The starting design is an antibody Fv that sits against strands and loops of the chemotaxis protein CheW from an unclassified Synechococcales organism. Structures and outcomes alike are computed, with no assay behind them.

CheW: MAQTPIVESEYLSQLTDIDATLQGERYLGCHLVPNLTVALSVQKITEVLTIPTAAVTPIPRMSPWVMGVYNWRGEVLWVVDLGHLLGLTPWYQQTTSASFHNMLIARTEDATSSTKMGQKMIGLAVGQVQDIETLDPKTKQPASKSIASPELAPFLRGYWLRESGDLLACLDVDAVFSMIAK

Starting Fv: VH: QVQLQESGPGLVKPSETLSLTCTVSGGSLEDHINSWIRQPPGKGLEWIGYIFNENNRKYNPSLKSRVTISVDTAKNQFSLNLNSVTAADTAVYYCARRRRGLGGPSDSSNRLSVWGQGTPVTVSS VL: DIVMTQSPLSLPVTPGEPASMSCRSSQSLLNSYGYNNLDWYLQKPGQSPQLLIYLASNRFSGVSDRFSGSGSGTNFTLKISRVEAEDVGVYYCMQGLTLRVTFGPGTKVDIK

Modelled complex:
Amino acid sequence: MAQTPIVESEYLSQLTDIDATLQGERYLGCHLVPNLTVALSVQKITEVLTIPTAAVTPIPRMSPWVMGVYNWRGEVLWVVDLGHLLGLTPWYQQTTSASFHNMLIARTEDATSSTKMGQKMIGLAVGQVQDIETLDPKTKQPASKSIASPELAPFLRGYWLRESGDLLACLDVDAVFSMIAK
Amino acid sequence: QVQLQESGPGLVKPSETLSLTCTVSGGSLEDHINSWIRQPPGKGLEWIGYIFNENNRKYNPSLKSRVTISVDTAKNQFSLNLNSVTAADTAVYYCARRRRGLGGPSDSSNRLSVWGQGTPVTVSS
Amino acid sequence: DIVMTQSPLSLPVTPGEPASMSCRSSQSLLNSYGYNNLDWYLQKPGQSPQLLIYLASNRFSGVSDRFSGSGSGTNFTLKISRVEAEDVGVYYCMQGLTLRVTFGPGTKVDIK
Repeated sequence: MAQTPIVESEYLSQLTDIDATLQGERYLGCHLVPNLTVALSVQKITEVLTIPTAAVTPIPRMSPWVMGVYNWRGEVLWVVDLGHLLGLTPWYQQTTSASFHNMLIARTEDATSSTKMGQKMIGLAVGQVQDIETLDPKTKQPASKSIASPELAPFLRGYWLRESGDLLACLDVDAVFSMIAK
Repeated sequence: QVQLQESGPGLVKPSETLSLTCTVSGGSLEDHINSWIRQPPGKGLEWIGYIFNENNRKYNPSLKSRVTISVDTAKNQFSLNLNSVTAADTAVYYCARRRRGLGGPSDSSNRLSVWGQGTPVTVSS
Repeated sequence: DIVMTQSPLSLPVTPGEPASMSCRSSQSLLNSYGYNNLDWYLQKPGQSPQLLIYLASNRFSGVSDRFSGSGSGTNFTLKISRVEAEDVGVYYCMQGLTLRVTFGPGTKVDIK
């Protein structure tokens, strides 16, 4: 027989009111080898896939972090090795070369940017995909030179400290689009 | 080379507030998890809490109602306030910290690689 | 809270001989990156603690190769291959699975 009737209910209602005053946004955490976790706004993500490496067609004379193109539902998308773009070890130099990649189909939601860019979606090859988190913008810290490498810094909107002690890098997805569009 | 140095009174009367400061030299407070740890005489180590920034700090639940950790970036210092002390709060107080970076070969350890020398505090009438 | 225990609590040693001590946690210390978040600290008499081993088996910079750490999950061991007089002190294990760290009670190593 439960011993949580009116008092616990009233207490939970008060906690819910406090929580309702906190503003949080939902992010998908993605592990990048060897030891970086990035957060992407779920509003920038269309789909999460696992694809074979062979499904990506390499394109010659592209930046080293461009893996090639992928046919997604009849559309051709650029595929970017996100860790490599951010200054981490390329996928092909990692201890266990992957036969498959987790891939995020990322999009720009800026209605005004559609007239400039030829492509509104890209594939981001990532490591392990984590659960969605709600993150408080007030706890986000701006990146400084002491914390972010020169390769990473242009793609950050800041970072959070998790209870685990991980630093969770807030990825600027639009900055990734700008790099590819050029 | 980064150094941490604790400072504050060595004697505090019961029911008063213990206030300690850790000064960081040779490096920045920012981008580090700055922690307080204490050790009662002849006993082990007890984590008190940490501060990352003004909006991200955590305290040991056994002390949470009495403890505040704050930071002064202009002075490159972080501080401990422990209210309503008793003889049980007599200990050596250490500051310690952990560095973590983004985008490099950062580890996933919460190891405390830099410690202050410790400051003894006695709570006595 | 993650409870840490250590054995033995007191370890008399003879210089030149090996020494071994253990640490046990109330839950697994394996993190999402596959590392065991168990650190070892030495507190020499009159000094602050100093880091010896992190992530169960990695020696910190400047630590003698006489020290080695091993273990996984909930059981961990620190070994000293040949004890020297400077190794006297209290050895603490610490779990760092989260930023809310907890320490073991310590193993006091003394020359016999």

Numbering is sequential along each chain. Antibody residues are marked VH or VL, and unmarked residues belong to CheW. VH Ile33, VH Phe52 and VL Leu99 gather around Leu161, while VH Leu102 in CDR-H3 rests in a hydrophobic patch that includes Leu36, Ile147 and Leu167. Polar contacts hold the segment from Glu163 to Asp166.

The first variant changes VH Arg100 to Trp and VH Leu102 to Val. The arginine pairs with Asp166 and hydrogen-bonds to the Gly165 backbone, and the leucine occupies the hydrophobic patch. Predicted binding is reduced. Tryptophan reaches Tyr159, Trp160 and Leu161, but valine retains only Leu167, and VH Phe52 loses packing. An underfilled patch or a bulky ring could be responsible.

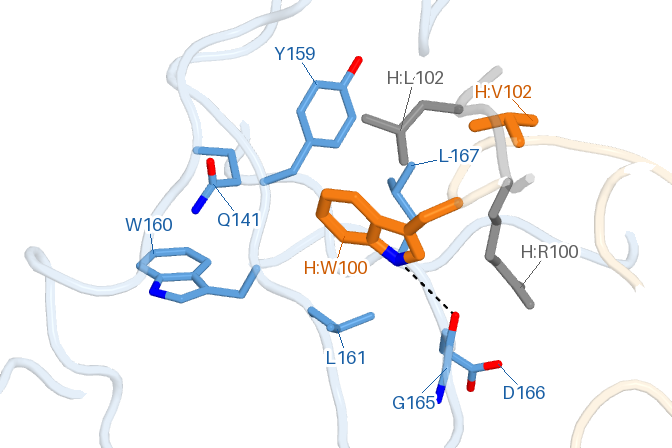
VH Arg100 to Trp and VH Leu102 to Val near Tyr159, Asp166 and Leu167, with old side chains gray, new ones orange and CheW residues blue. Only one of the repeated predictions is pictured each time, with dashes for its possible hydrogen bonds; only those that persist from model to model count as bonds in the text.

The next variant combines VH Asn56 to Leu, VH Arg100 to Ser, VH Ser106 to Phe and VL Leu99 to Val. The asparagine and original serine only graze CheW, whereas the arginine binds Asp166 and the VL leucine lies against Leu161 and Gly165. Predicted binding is essentially unchanged. VH Leu56 meets Thr139, Gln141 and Leu161, and VH Phe106 meets Asn35, possibly offsetting the lost salt bridge and VL packing.

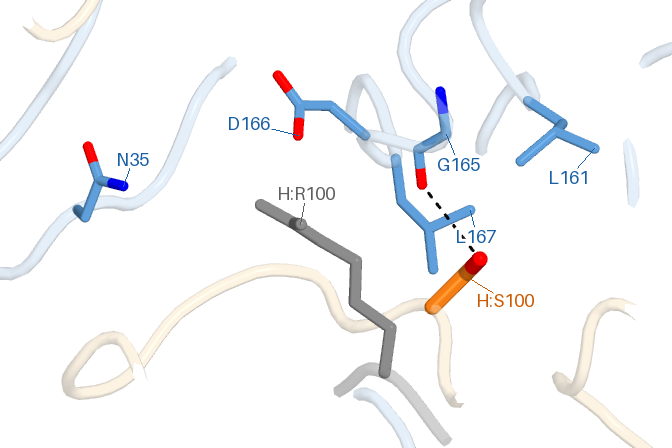
VH Arg100 to Ser beside Gly165, Asp166 and Leu167.

VH Phe52 to Glu is paired with VL Leu99 to Ile. Both original residues touch Leu161, and the ring also covers Gln141 and Tyr159. The pair is expected to hurt. Isoleucine preserves the leucine's contacts, while glutamate offers only a hydrogen bond to Tyr159, so lost aromatic packing is the likelier cause.

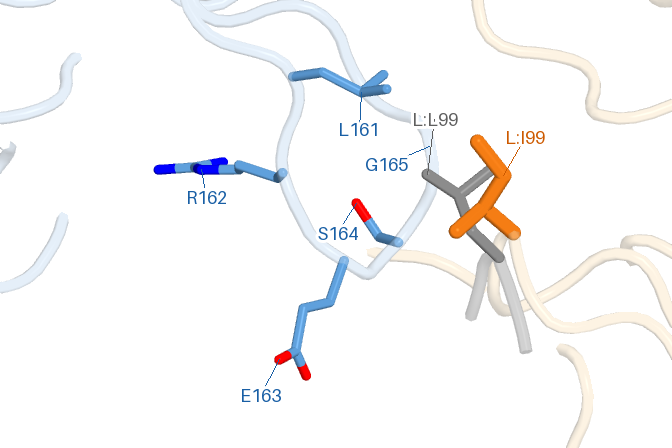
VL Leu99 to Ile beside Leu161, Glu163 and Gly165.

Another variant carries VH Arg98 to Lys, VH Gly101 to Asn, VH Ser108 to Pro and VL Leu99 to Val. The arginine bonds to the Gly165 backbone, the leucine contacts Leu161, and the others are peripheral. Together the substitutions are predicted to be harmless. Lysine and proline make no lasting contact, valine keeps a backbone bond to Glu163, and asparagine settles against Ile147. The arginine's bond appears dispensable here.

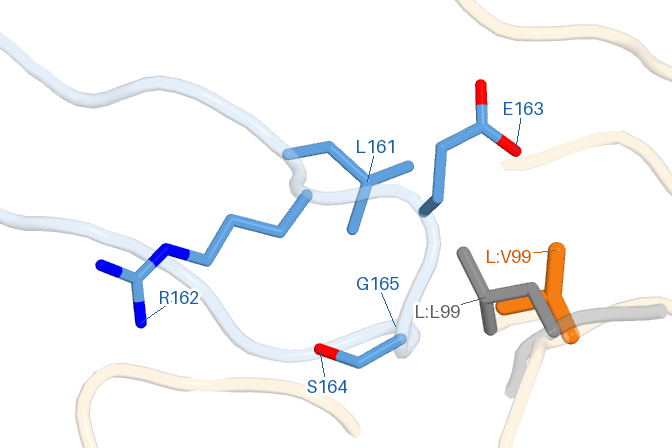
VL Leu99 to Val with Leu161 through Gly165.

VH Asn55 to Asp, VH Arg99 to Lys, VL Ser32 to Asp and VL Leu99 to Val come next. The asparagine bonds to the Lys138 backbone, the arginine has no stable contact, the serine brushes Asp166, and the leucine touches Leu161. Predicted binding is much weaker. VH Asp55 rests on Thr139 without the backbone bond, and VL Asp32 finds no partner. Because the valine is tolerated elsewhere, suspicion falls on the aspartates: one cannot donate the amide's hydrogen bond, and the other may be repelled by Asp166.

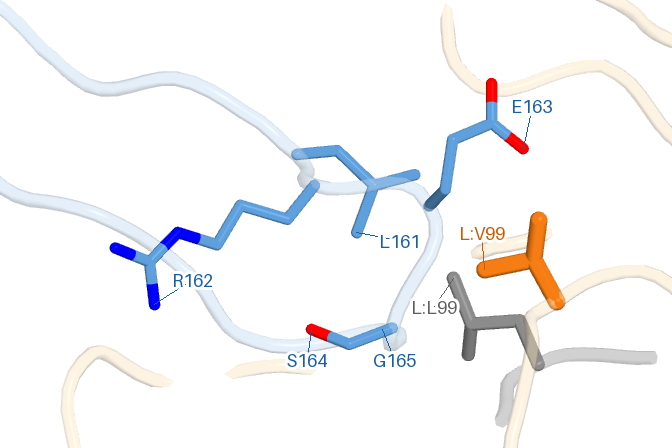
VL Leu99 to Val near Leu161 and Glu163.

VH Arg98 to Pro and VH Ser108 to Ala replace a hydrogen-bond partner of Gly165 and a residue skimming Asn35. This is predicted to be very harmful. No reliable pose emerges, so contacts cannot explain the result. Since both positions accept other substitutions, proline may be distorting the base of CDR-H3.

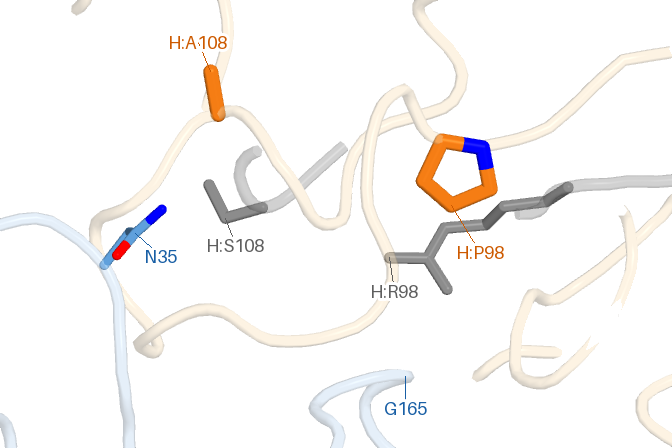
VH Ser108 to Ala and VH Arg98 to Pro with Asn35 and Gly165.

VH Asn56 to Ile accompanies VH Arg100 to Ala. The asparagine lightly touches Thr139 and Leu161, and the arginine engages Gly165, Asp166 and Leu167. Predicted binding is improved, and this variant becomes the working design. Isoleucine packs against Thr139, and alanine keeps the Leu167 contact. Compact nonpolar contacts apparently outweigh the lost salt bridge, although neither substitution is tested alone.

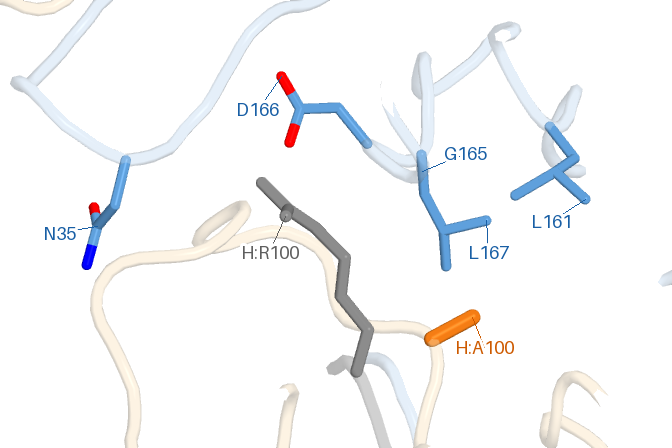
VH Arg100 to Ala beside Gly165, Asp166 and Leu167.

On this background, VH Ile33 to His and VH Gly103 to Asp alter a Leu161 contact and a glancing approach to Asn35. Predicted binding is sharply reduced. The complex cannot be placed with confidence, so any cause is conjecture: histidine may suit Leu161 poorly, or aspartate may bring charge too near the hydrophobic patch.

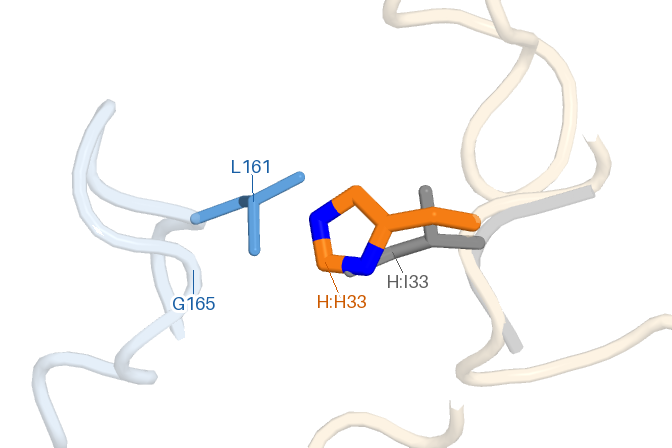
VH Ile33 to His near Leu161 and Gly165, with the variant laid onto the earlier design's pose.

The following variant has VH Asp31 to Thr, VH Tyr50 to Trp, VH Gly101 to Ala and VH Leu102 to Met. In the working design, the aspartate bonds to Ser144 and Ser146, the tyrosine touches Leu161, and the glycine borders the patch that the leucine fills. Predicted binding stays about level. Threonine loses the serine bonds, tryptophan keeps Leu161, and methionine extends to Leu156, Tyr159 and Ala169. Gains and losses may cancel.

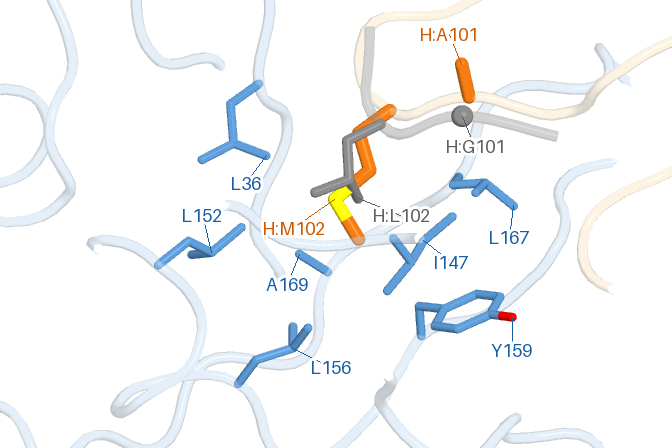
VH Leu102 to Met and VH Gly101 to Ala among Leu36, Ile147, Leu156 and Leu167.

VH Arg98 to Gln, VH Gly103 to Phe, VL Gly96 to Ser and VL Leu99 to Phe are introduced together. The leucine contacts Leu161 and Gly165, while the others only skirt Asn35, Ser164 or Gly165. The set is expected to hurt badly. VH Phe103 reaches Leu36 and Leu88, and VL Phe99 leaves Leu161 for Glu163. These contacts hardly explain so large a loss, which might reflect strain from replacing loop glycines.

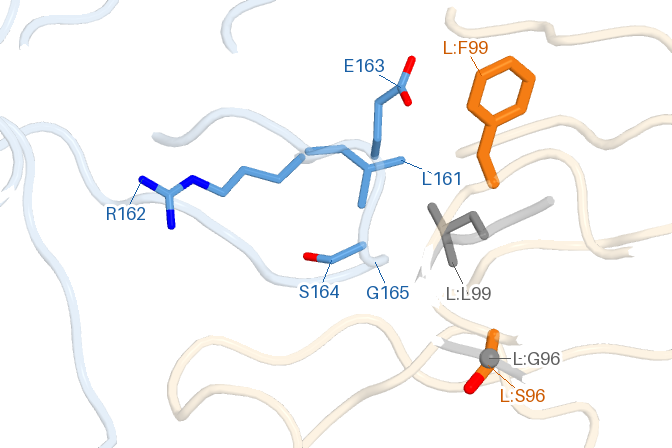
VL Leu99 to Phe and VL Gly96 to Ser beside Leu161, Glu163 and Ser164.

A further variant makes VH Asp31 to Asn, VH Lys58 to Arg, VL Leu99 to Val and VL Val101 to Trp. The aspartate binds Ser144 and Ser146, the leucine touches Leu161, and the other two lack stable contacts. Predicted binding is stronger, and all four substitutions enter the working design. VH Arg58 forms a salt bridge with Glu163, against which VL Val99 also packs. VH Asn31 keeps only an Ile147 contact, and the tryptophan has no steady partner. The new charge pair is a plausible contributor, though its effect is not isolated.

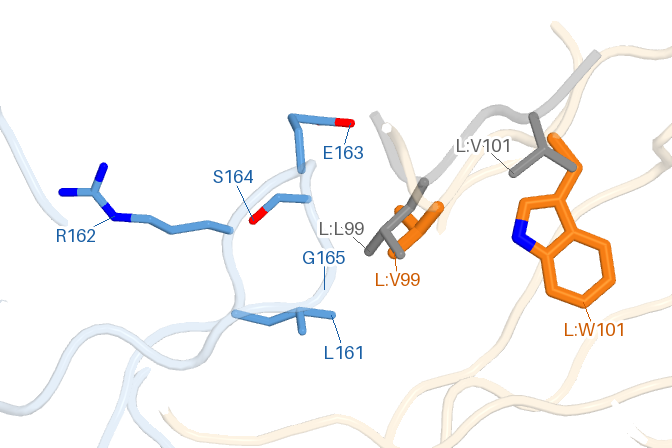
VL Leu99 to Val and VL Val101 to Trp with Leu161 through Gly165.

VH Ile56 to Leu and VH Pro105 to Gln change residues resting on Thr139 and Asn35, respectively. The pair is predicted to be harmless, but brings no clear gain and is not kept. Leucine adds Gln141 and Leu161 while glutamine lets go of Asn35, perhaps an even trade.

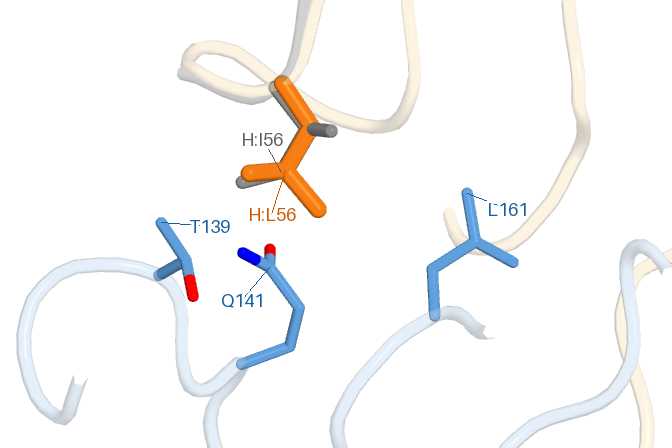
VH Ile56 to Leu beside Thr139, Gln141 and Leu161.

In CDR-L3, VL Leu97 to Asn joins VL Val99 to Lys. The leucine grazes Glu163 and Ser164, and the valine shares a backbone hydrogen bond with Glu163. Predicted binding is weaker. Lysine gains a salt bridge to Glu163 but loses the backbone bond, which suggests that main-chain alignment matters more here than charge. The asparagine may also contribute.

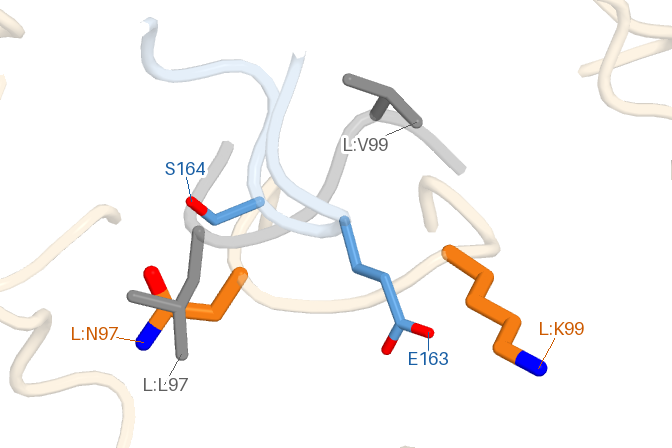
VL Val99 to Lys and VL Leu97 to Asn near Glu163 and Ser164, with the old binder laid onto the new pose.

VH Glu30 to Ser, VH Ile33 to Leu, VH Ala100 to Ser and VL Trp101 to Tyr form another variant. The glutamate brushes Ser144, the isoleucine contacts Leu161, the alanine contacts Leu167, and the tryptophan has no stable partner. The combination is predicted to be harmful. VH Leu33 retains Leu161 and VH Ser100 adds a bond to the Gly165 backbone, while VH Ile56 shifts from Thr139 to Leu161. The contacts give no clear explanation.

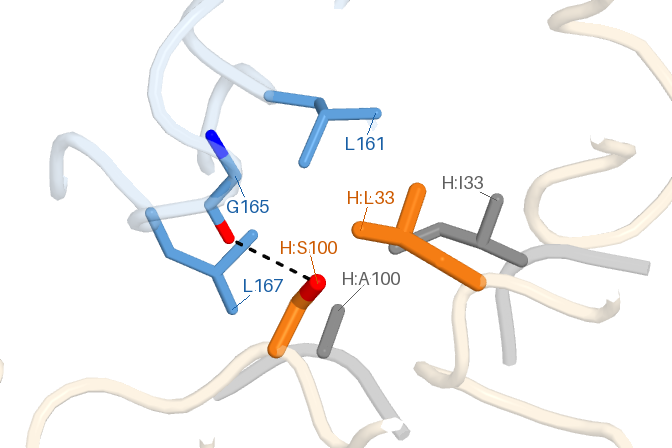
VH Ala100 to Ser and VH Ile33 to Leu with Leu161, Gly165 and Leu167.

The best design differs from the start by VH Asn31, VH Ile56, VH Arg58, VH Ala100, VL Val99 and VL Trp101. Its predicted binding is improved over the start, and its modelled interface is moderately confident.

Best Fv: VH: QVQLQESGPGLVKPSETLSLTCTVSGGSLENHINSWIRQPPGKGLEWIGYIFNENIRRYNPSLKSRVTISVDTAKNQFSLNLNSVTAADTAVYYCARRRAGLGGPSDSSNRLSVWGQGTPVTVSS VL: DIVMTQSPLSLPVTPGEPASMSCRSSQSLLNSYGYNNLDWYLQKPGQSPQLLIYLASNRFSGVSDRFSGSGSGTNFTLKISRVEAEDVGVYYCMQGLTVRWTFGPGTKVDIK

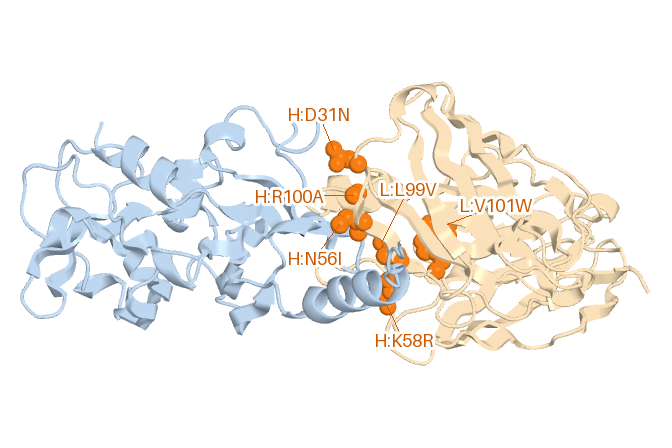
The whole final complex, with CheW pale blue, the Fv pale orange and side chains that differ from the start as orange spheres.

The predictions favor hydrophobic cover for Leu161 from VH Ile33 and aromatic rings at VH 50 and 52, with leucine or methionine at VH 102 filling the patch around Leu36, Ile147 and Leu167. They also favor an aliphatic residue at VH 56 together with a small one at VH 100. Polar support comes from VH Asn55 at the Lys138 backbone, VH Arg58 at Glu163, and the backbone bond to Glu163 from valine or leucine at VL 99. The changes to avoid, each seen only in combination, are acidic residues at VH 52, VH 55 or VL 32, proline at VH 98, lysine or phenylalanine at VL 99, tryptophan at VH 100 with a shortened VH 102, and replacement of VH Ile33 or VH Gly103.